Substitutions in a nanobody against RraB

The nanobody covered a surface of RraB, a ribonuclease E inhibitor from Gammaproteobacteria, that combined nonpolar helix side chains, a set of strands and an acidic loop. All structures were modelled, and every statement about binding is a prediction drawn from a computed interface score, not a measurement.

Target sequence: MNIRTFLLGLIIANSYAYGADMRDILGKKITLDSLNEMFQNIKNETSWNISGPMLWGYFFTHHEPQKLEQAAEVLIKQGYKYVDIYLSDKDDPNEPDIYWLHVEKVEIHSPKTLDKRNDELYIFANKYALDSYDGMDVGPVKQ

Starting nanobody: EVQLVESGGGVVQPGGSLRLSCVASRIFFSPYRMAWYRQTPGNQRDWLATISSDGTTKYADSVKGRFTVSRDNAKNTVYLQMNSLRPEDTALYYCRDLDRGYWGQGTLVTVSS

Computed backbone of the complex, before any changes:
């Protein structure tokens, strides 16, 4: 293999690796298109003002509850309200334990701003070695 | 803070049918598992059936073949179709979000002549 052929192979390999889909690396499953569809469904099926202040819940999972406790401390400093850490029920006792962290925040989102928030939380889960960021829910702000 | 609301309970004769509904007050953006349980006085809640977001189902042996769990994700609703009901099916029926840990408040089913 001559130097030119080797250098070309290295360039292609580096470009391919650098261009790897970050969504796959971060485990991102919630797409902007799915958020657009969901906002439209909420507008059609509820009386909510989804474009106004809403109570947004955010969920992480991990096999160890202590790691979720540490993540919760960081999220609280970022302005999230802690709701709970809990063990998921198992249908099959041979399945591993899965713990959930639930935090929430009153926010105003569009599909695009929520997609950005989801990217931040996928990155957060990766940074703190959590098993997943498992998405969000939404409902009206409580009185 | 009510997160899940069951409905559709009532009084039915043996051999009859009922369809229970469970409506979530919050809308989820991710896959989640929903389940049905029932409870008689003085006992723990018994698991009956689970449905995942892709429609995959599991059933307890005591209800297999008589009960069917289904979901309508657009309506944020899970159903339990109960057929061939027996007096021993008399219970308070609960839905649960297995992944978020929410319970409903229950709906009463009474099977009696």
């Amino acid at each position: 293999m001559n130097i030119r052929t080797f250098l070309l192979g290295l360039i292609i390999a580096n470009s391919y690796a650098y261009g790897a889909d970050m969504r796959d690396i971060l485990g991102k499953k919630i797409t902007l298109d799915s958020l657009n569809e969901m906002f439209q469904n909420i507008k059609n099926e509820t009386s909510w003002n989804i474009s106004g202040p809403m109570l947004w819940g955010y969920f992480f999972t991990h096999h160890e509850p202590q790691k979720l406790e540490q993540a919760a401390e960081v999220l609280i400093k970022q302005g999230y309200k802690y709701v709970d850490i809990y063990l998921s029920d198992k249908d099959d006792p041979n399945e591993p334990d899965i713990y959930w962290l639930h935090v929430e925040k009153v926010e105003i989102h569009s599909p695009k701003t929520l997609d950005k928030r989801n990217d931040e939380l996928y990155i957060f889960a990766n940074k703190y070695a959590l098993d997943s960021y498992d998405g969000m829910d939404v409902g009206p702000v409580k009185q | 803070e009510v997160q899940l609301v069951e409905s559709g309970g009532g009084v039915v004769q043996p051999g009859g049918s009922l369809r229970l509904s469970c409506v979530a007050s919050r809308i989820f953006f991710s896959p989640y598992r929903m389940a049905w349980y029932r409870q008689t006085p003085g006992n723990q809640r018994d698991w009956l059936a689970t449905i995942s977001s892709d429609g995959t189902t599991k059933y307890a042996d005591s209800v297999k073949g008589r009960f069917t769990v289904s979901r309508d994700n657009a309506k944020n609703t899970v159903y339990l179709q109960m057929n061939s009901l027996r007096p021993e099916d008399t219970a308070l029926y609960y839905c649960r979000d297995l992944d978020r840990g929410y319970w409903g408040q229950g709906t009463l089913v009474t099977v009696s002549s």

Numbering runs sequentially along each chain rather than by an antibody scheme. The binder's CDR1 loop lay along the target strand from Asp134 to Gly139, while CDR3 reached target Phe59, Trp100 and the loop around Asp89. Each mutant was built from, and compared with, the best design so far, called the incumbent.

The first mutant carried I27M in CDR1. Binder Ile27 had rested against target Ile42 and Trp48, with a backbone hydrogen bond to Val138. Predicted binding was stronger, and this became the incumbent. Methionine kept the same partners while binder Thr50 lost a hydrogen bond to target Asp91, so the contacts did not explain the gain.

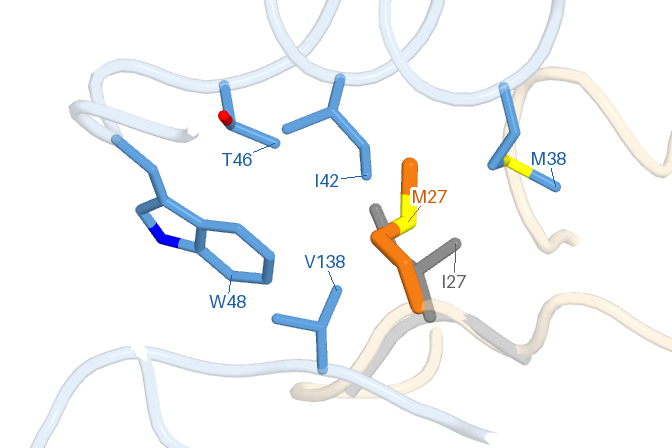
I27M beside target Ile42, Trp48 and Val138, with the old side chain gray, the new one orange and target residues blue. Here and below, any dashes link polar atoms that lie close in one sampled model; a bond that most other predictions lack is treated as absent in the text.

Next came R26Y with Y102Q. Binder Arg26 had formed a salt bridge with target Asp137, hydrogen-bonded to the Leu55 backbone and lain against Val138 and Gly139; binder Tyr102, in CDR3, had only grazed target His102. The mutant was inferior by the score. Tyr26 touched only target Thr46, and Gln102 had no steady partner. Losing arginine's charge and hydrogen bonding was the likelier cause, though neither substitution was tested alone.

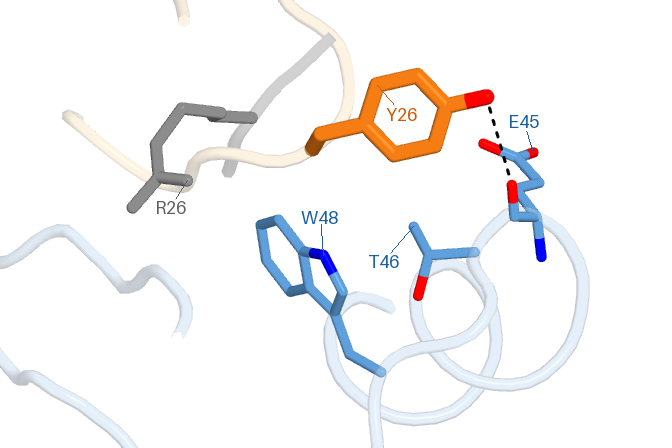
R26Y near target Glu45, Thr46 and Trp48, with the old binder superimposed on the new pose.

F29V was paired with D99P. Binder Phe29 had sat among target Leu35, Met38, Phe39, Ile42, Trp56, Leu114 and Val138, pairing its backbone with Met136. Binder Asp99 had hydrogen-bonded to target Tyr86 and Ser88 and touched Trp100. The pair was computed to be unfavorable. Val29 kept the backbone pairing but reached fewer nonpolar residues, and Pro99 kept only target Trp100. Proline lacks both a backbone NH and a polar side chain, which could explain the lost bonds, but either substitution might have been responsible for the decline.

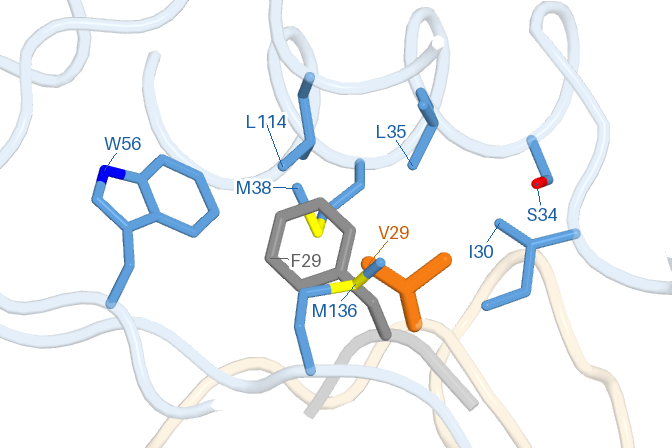
F29V among target Ile30, Leu35, Met38, Trp56 and Met136.

Another mutant combined R26S and R96T. Binder Arg26 had been paired with target Asp137, and Arg96, in CDR3, with target Asp89. Predicted binding was far weaker. The model gave no reliable placement of the binder, so new contacts could not be read. Removing two positive charges that faced an acidic surface was a plausible cause.

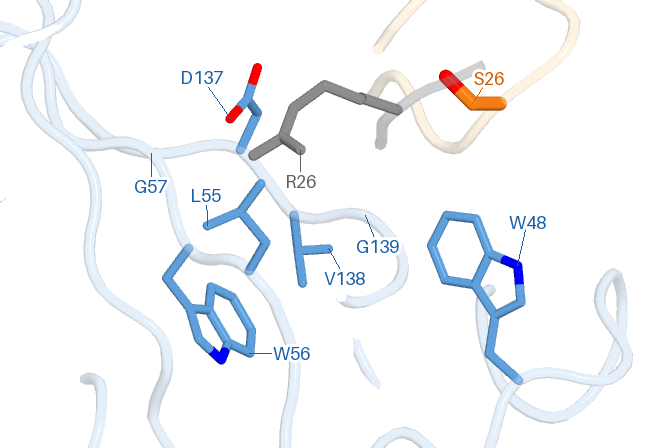
R26S with target Leu55, Asp137, Val138 and Gly139.

F29L came with R100H. Binder Phe29 had occupied its nonpolar cluster, and binder Arg100 had leaned on target Phe59. The substitutions were expected to reduce affinity. Leu29 touched target Ile30, Ser34, Leu35, Met38 and Met136 but no longer paired backbones with Met136. His100 retained target Phe59 and added a backbone bond to Tyr86, while binder Leu98 and Asp99 lost bonds to target Asp89 and Ser88. Looser hydrogen bonding in both loops may have been the cost.

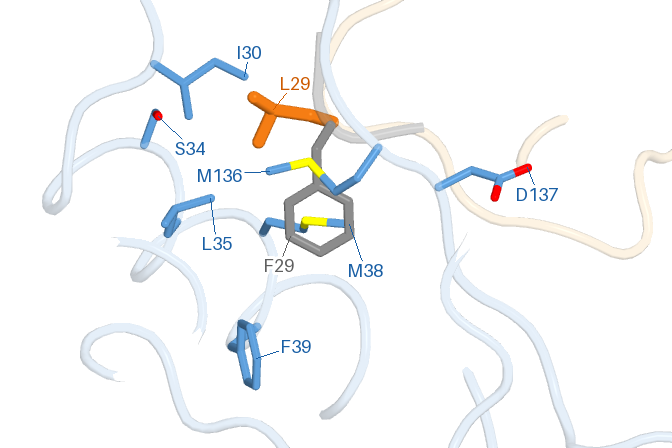
F29L near target Ile30, Ser34, Leu35, Met38 and Met136.

M27I and F28L were then tried together. Binder Met27 had contacted target Ile42, Trp48 and Val138, and Phe28 had lain against target Asp137. This was predicted to be very harmful. Both new residues kept those partners, and Ile27 added target Met38; elsewhere, some hydrogen bonds were lost and others gained. A flat ring may suit position 28 better than leucine, but the contacts did not account for so large a drop.

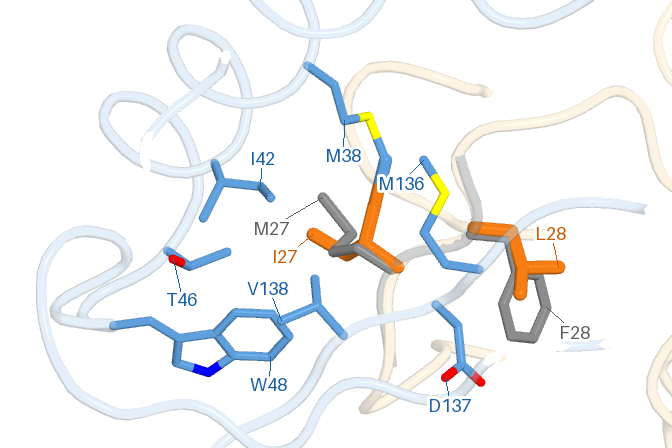
M27I and F28L with target Met38, Ile42, Trp48, Asp137 and Val138.

In CDR3, R100K was joined by Y102R. Binder Arg100 had touched target Phe59, and Tyr102 had brushed target His102. Predicted binding was weaker. Lys100 reached target Phe59 and Trp100, and Arg102 remained marginal. Binder Arg33 and Leu98 lost contacts with target Ser88 and Asp89, respectively, suggesting a poorer fit at the acidic loop despite the added positive charge.

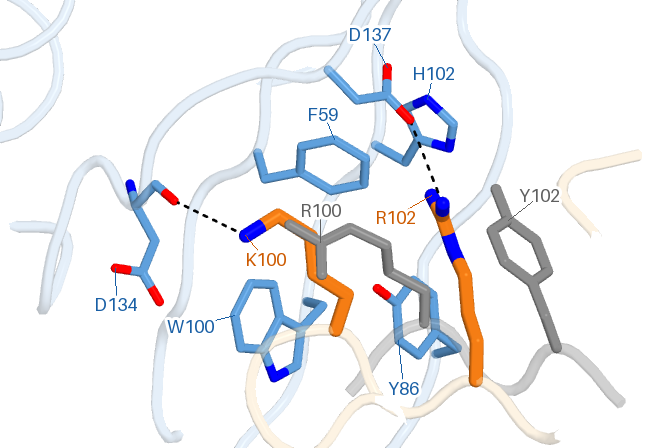
R100K and Y102R near target Phe59, Trp100 and His102.

S30H altered a CDR1 serine that had hydrogen-bonded to the backbone of target Asp134. It was predicted to be harmless, with no clear benefit, and the incumbent stayed. His30 kept the bond and rested against Asp134, while binder Arg100 gained a salt bridge to target Asp137. The position apparently had room for a larger side chain without rewarding it.

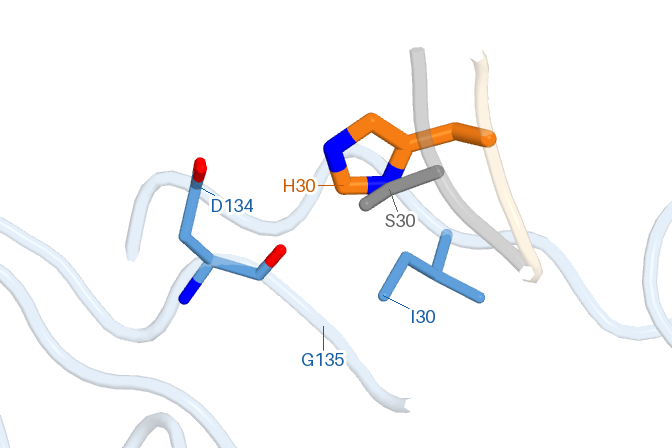
S30H beside target Ile30, Asp134 and Gly135.

D99I and R100Y changed adjacent CDR3 residues. Binder Asp99 had contacted target Tyr86, Ser88 and Trp100, and Arg100 had met target Phe59. The mutant was greatly inferior by the score. No dependable pose emerged. Replacing two charged residues with bulky uncharged ones may have disturbed the loop, although there were no contacts with which to check this.

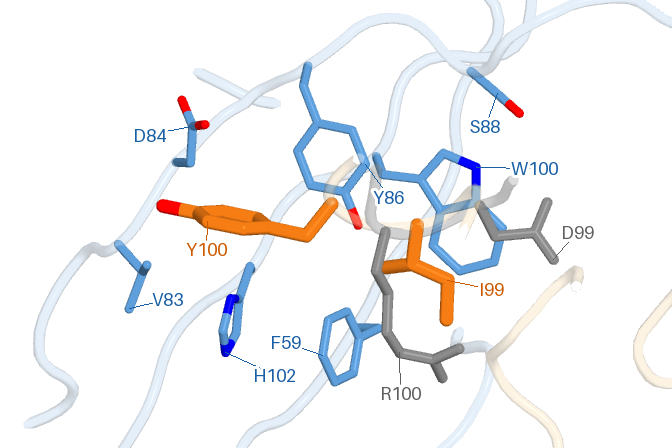
D99I and R100Y with target Phe59, Tyr86, Ser88 and Trp100.

F28Y was combined with L98K. Binder Phe28 had lain against target Asp137, and Leu98 had made backbone hydrogen bonds to target Ser88 and Asp89. The pair was expected to enhance affinity and formed the new incumbent. Tyr28 kept its partner. Lys98 gave up those backbone bonds but stayed against Asp89 and formed a salt bridge with target Asp91. A long, positive side chain suits such an acidic loop and probably contributed, though the tyrosine may have helped too.

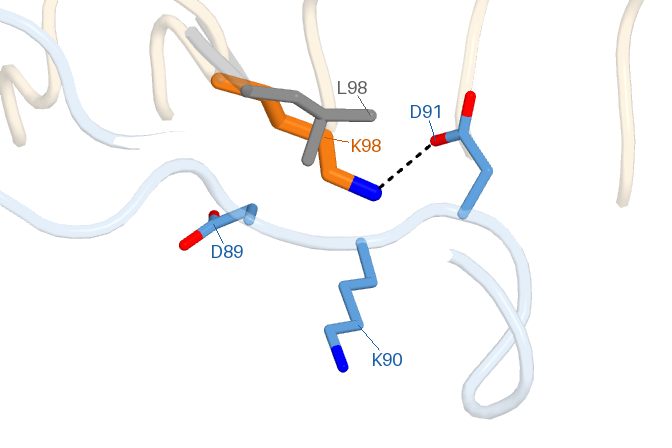
L98K beside target Asp89, Lys90 and Asp91.

The following mutant carried F29V and K98L. Binder Phe29 had held its nonpolar cluster and its backbone pairing with target Met136, and Lys98 had bridged to target Asp91. The result was computed to be unfavorable. Val29 touched only target Ile30, Met38 and Met136, without the pairing. Leu98 recovered its backbone bonds but could not form the salt bridge. This was consistent with a benefit from lysine, although the valine confounded the comparison.

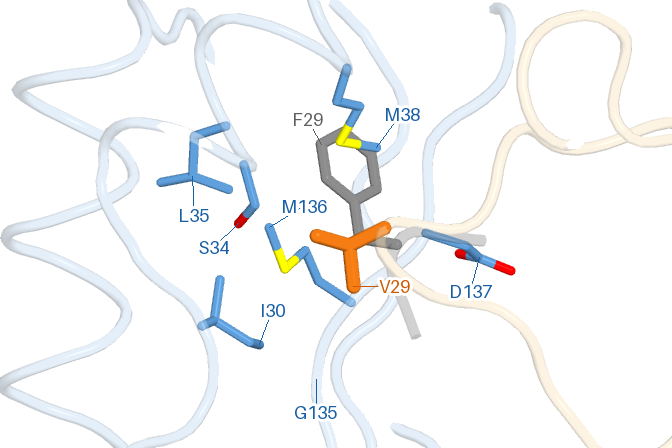
F29V near target Ile30, Leu35, Met38 and Met136.

M27I was then combined with F29S. Binder Met27 had touched target Met38, Ile42, Trp48 and Val138, and Phe29 had reached as far as target Trp56 and Leu114. Predicted binding was stronger, and the mutant replaced the incumbent. Ile27 kept all those partners except Met38. Ser29 abandoned the nonpolar cluster, but preserved the backbone pairing with target Met136 and added a side-chain hydrogen bond to that same backbone. Filling the cluster was therefore not essential in the model. The hydroxyl may have secured the strand in a way valine and leucine could not, though serine was not tested alone.

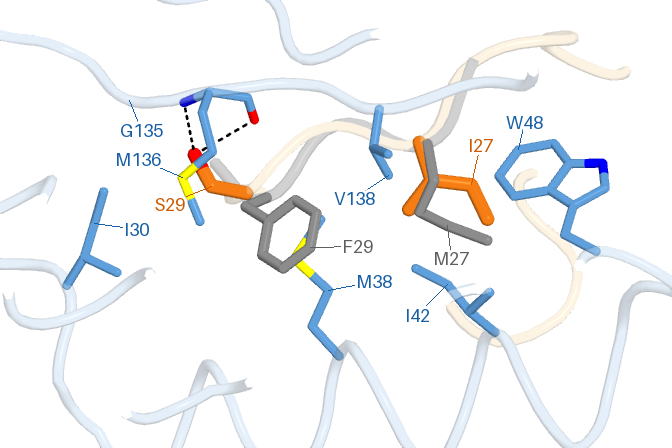
F29S and M27I with target Met38, Ile42, Trp48, Met136 and Val138.

S30T changed a binder serine that by now had no steady target contact. Predicted binding was essentially unchanged, and the incumbent was retained. Thr30 also found no partner, which probably explained the indifference; binder Glu1 lost a salt bridge to target Lys142 without evident cost.

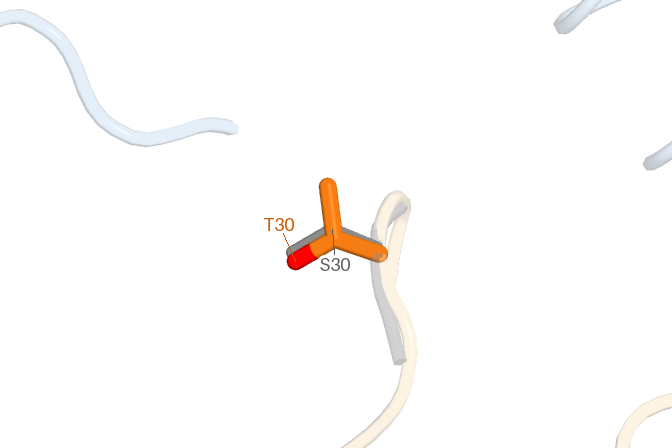
S30T, with no target residue close enough to be drawn.

I27Y came with Y32R, both in CDR1. Binder Ile27 had contacted target Ile42, Trp48 and Val138, whereas Tyr32 had lacked a steady partner. The substitutions were predicted to be helpful and were carried forward. Tyr27 kept the old contacts, added target Met38 and hydrogen-bonded to Asn41, which binder framework residue Ala74 now also touched. Arg32 formed a salt bridge with target Asp134. Both looked well matched: a polar-tipped ring on a mostly nonpolar helix face, and a positive charge beside an acid. Their shares could not be separated.

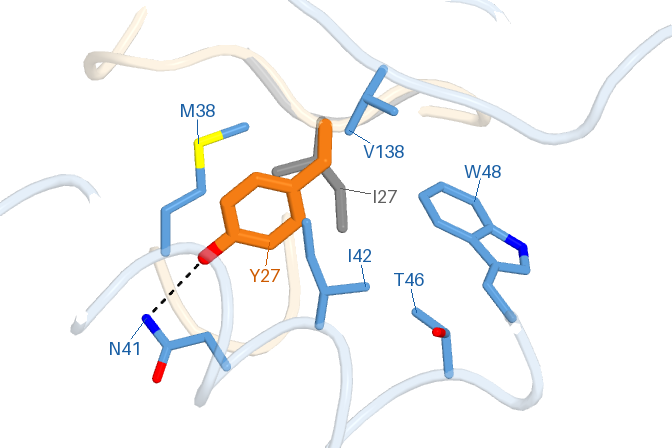
I27Y among target Met38, Asn41, Ile42, Trp48 and Val138.

R26L was tried with R32Y. Binder Arg26 had engaged target Leu55, Asp137 and Val138, and Arg32 had bridged to target Asp134. Predicted binding was much weaker. The pose shifted: Leu26 moved against target Ile42 and Thr46, Tyr32 scarcely reached Asp134, and binder Tyr27 lost target Ile42, Trp48 and its backbone bond to Val138. The two salt bridges had probably helped hold CDR1 in register along the strand.

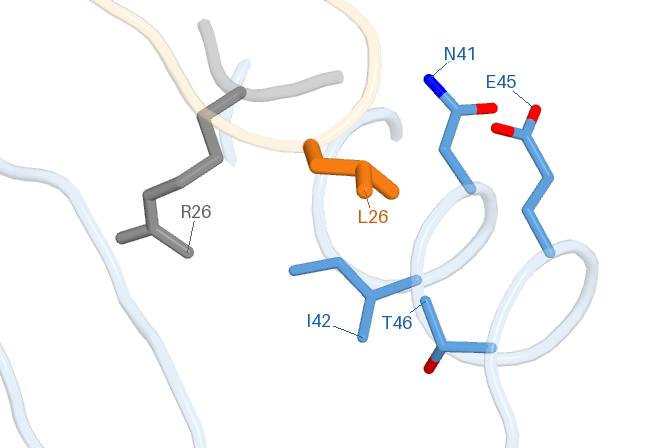
R26L near target Asn41, Ile42, Glu45 and Thr46, with the old binder superimposed on the new pose.

The best design overall was the incumbent produced by I27Y and Y32R. It differed from the start by I27Y, F28Y, F29S, Y32R and L98K, had a confidently modelled interface, and was predicted to bind far more strongly.

Final nanobody: EVQLVESGGGVVQPGGSLRLSCVASRYYSSPRRMAWYRQTPGNQRDWLATISSDGTTKYADSVKGRFTVSRDNAKNTVYLQMNSLRPEDTALYYCRDKDRGYWGQGTLVTVSS

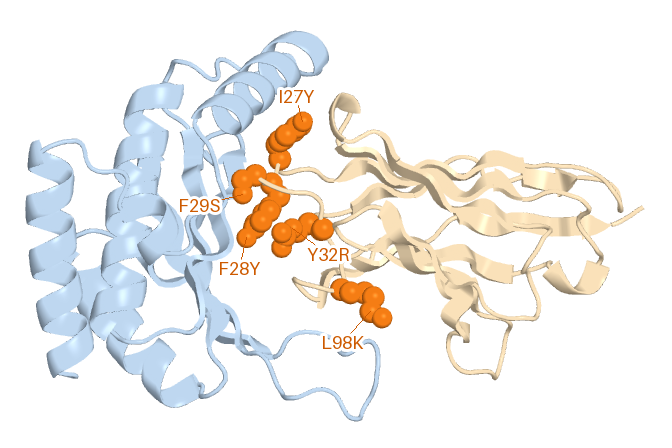
The whole final complex, with the target pale blue, the binder pale orange and side chains that differ from the start as orange spheres.

For this target, the predictions favored positive side chains facing the acidic residues. On the strand, binder Arg26 and Arg100 met target Asp137, and Arg32 met Asp134. At the loop, binder Arg96 met target Asp89, while Arg33 and Lys98 met Asp91. They also favored CDR1 pairing its backbone with target Met136 and Val138, with tyrosine at binder position 27 against the helix, an aromatic ring at 28 over target Asp137, and a small hydrogen-bonding serine at 29. Binder Asp99, against target Trp100, was best left in place, and position 30 was tolerant.

The predictions argued against replacing binder Arg26 or Arg100, removing the charge at 32, 96 or 98, and placing leucine at 28, valine or leucine at 29, or proline or isoleucine at 99. All of these warnings came from paired substitutions, so they describe unfavorable combinations more firmly than they blame any single residue.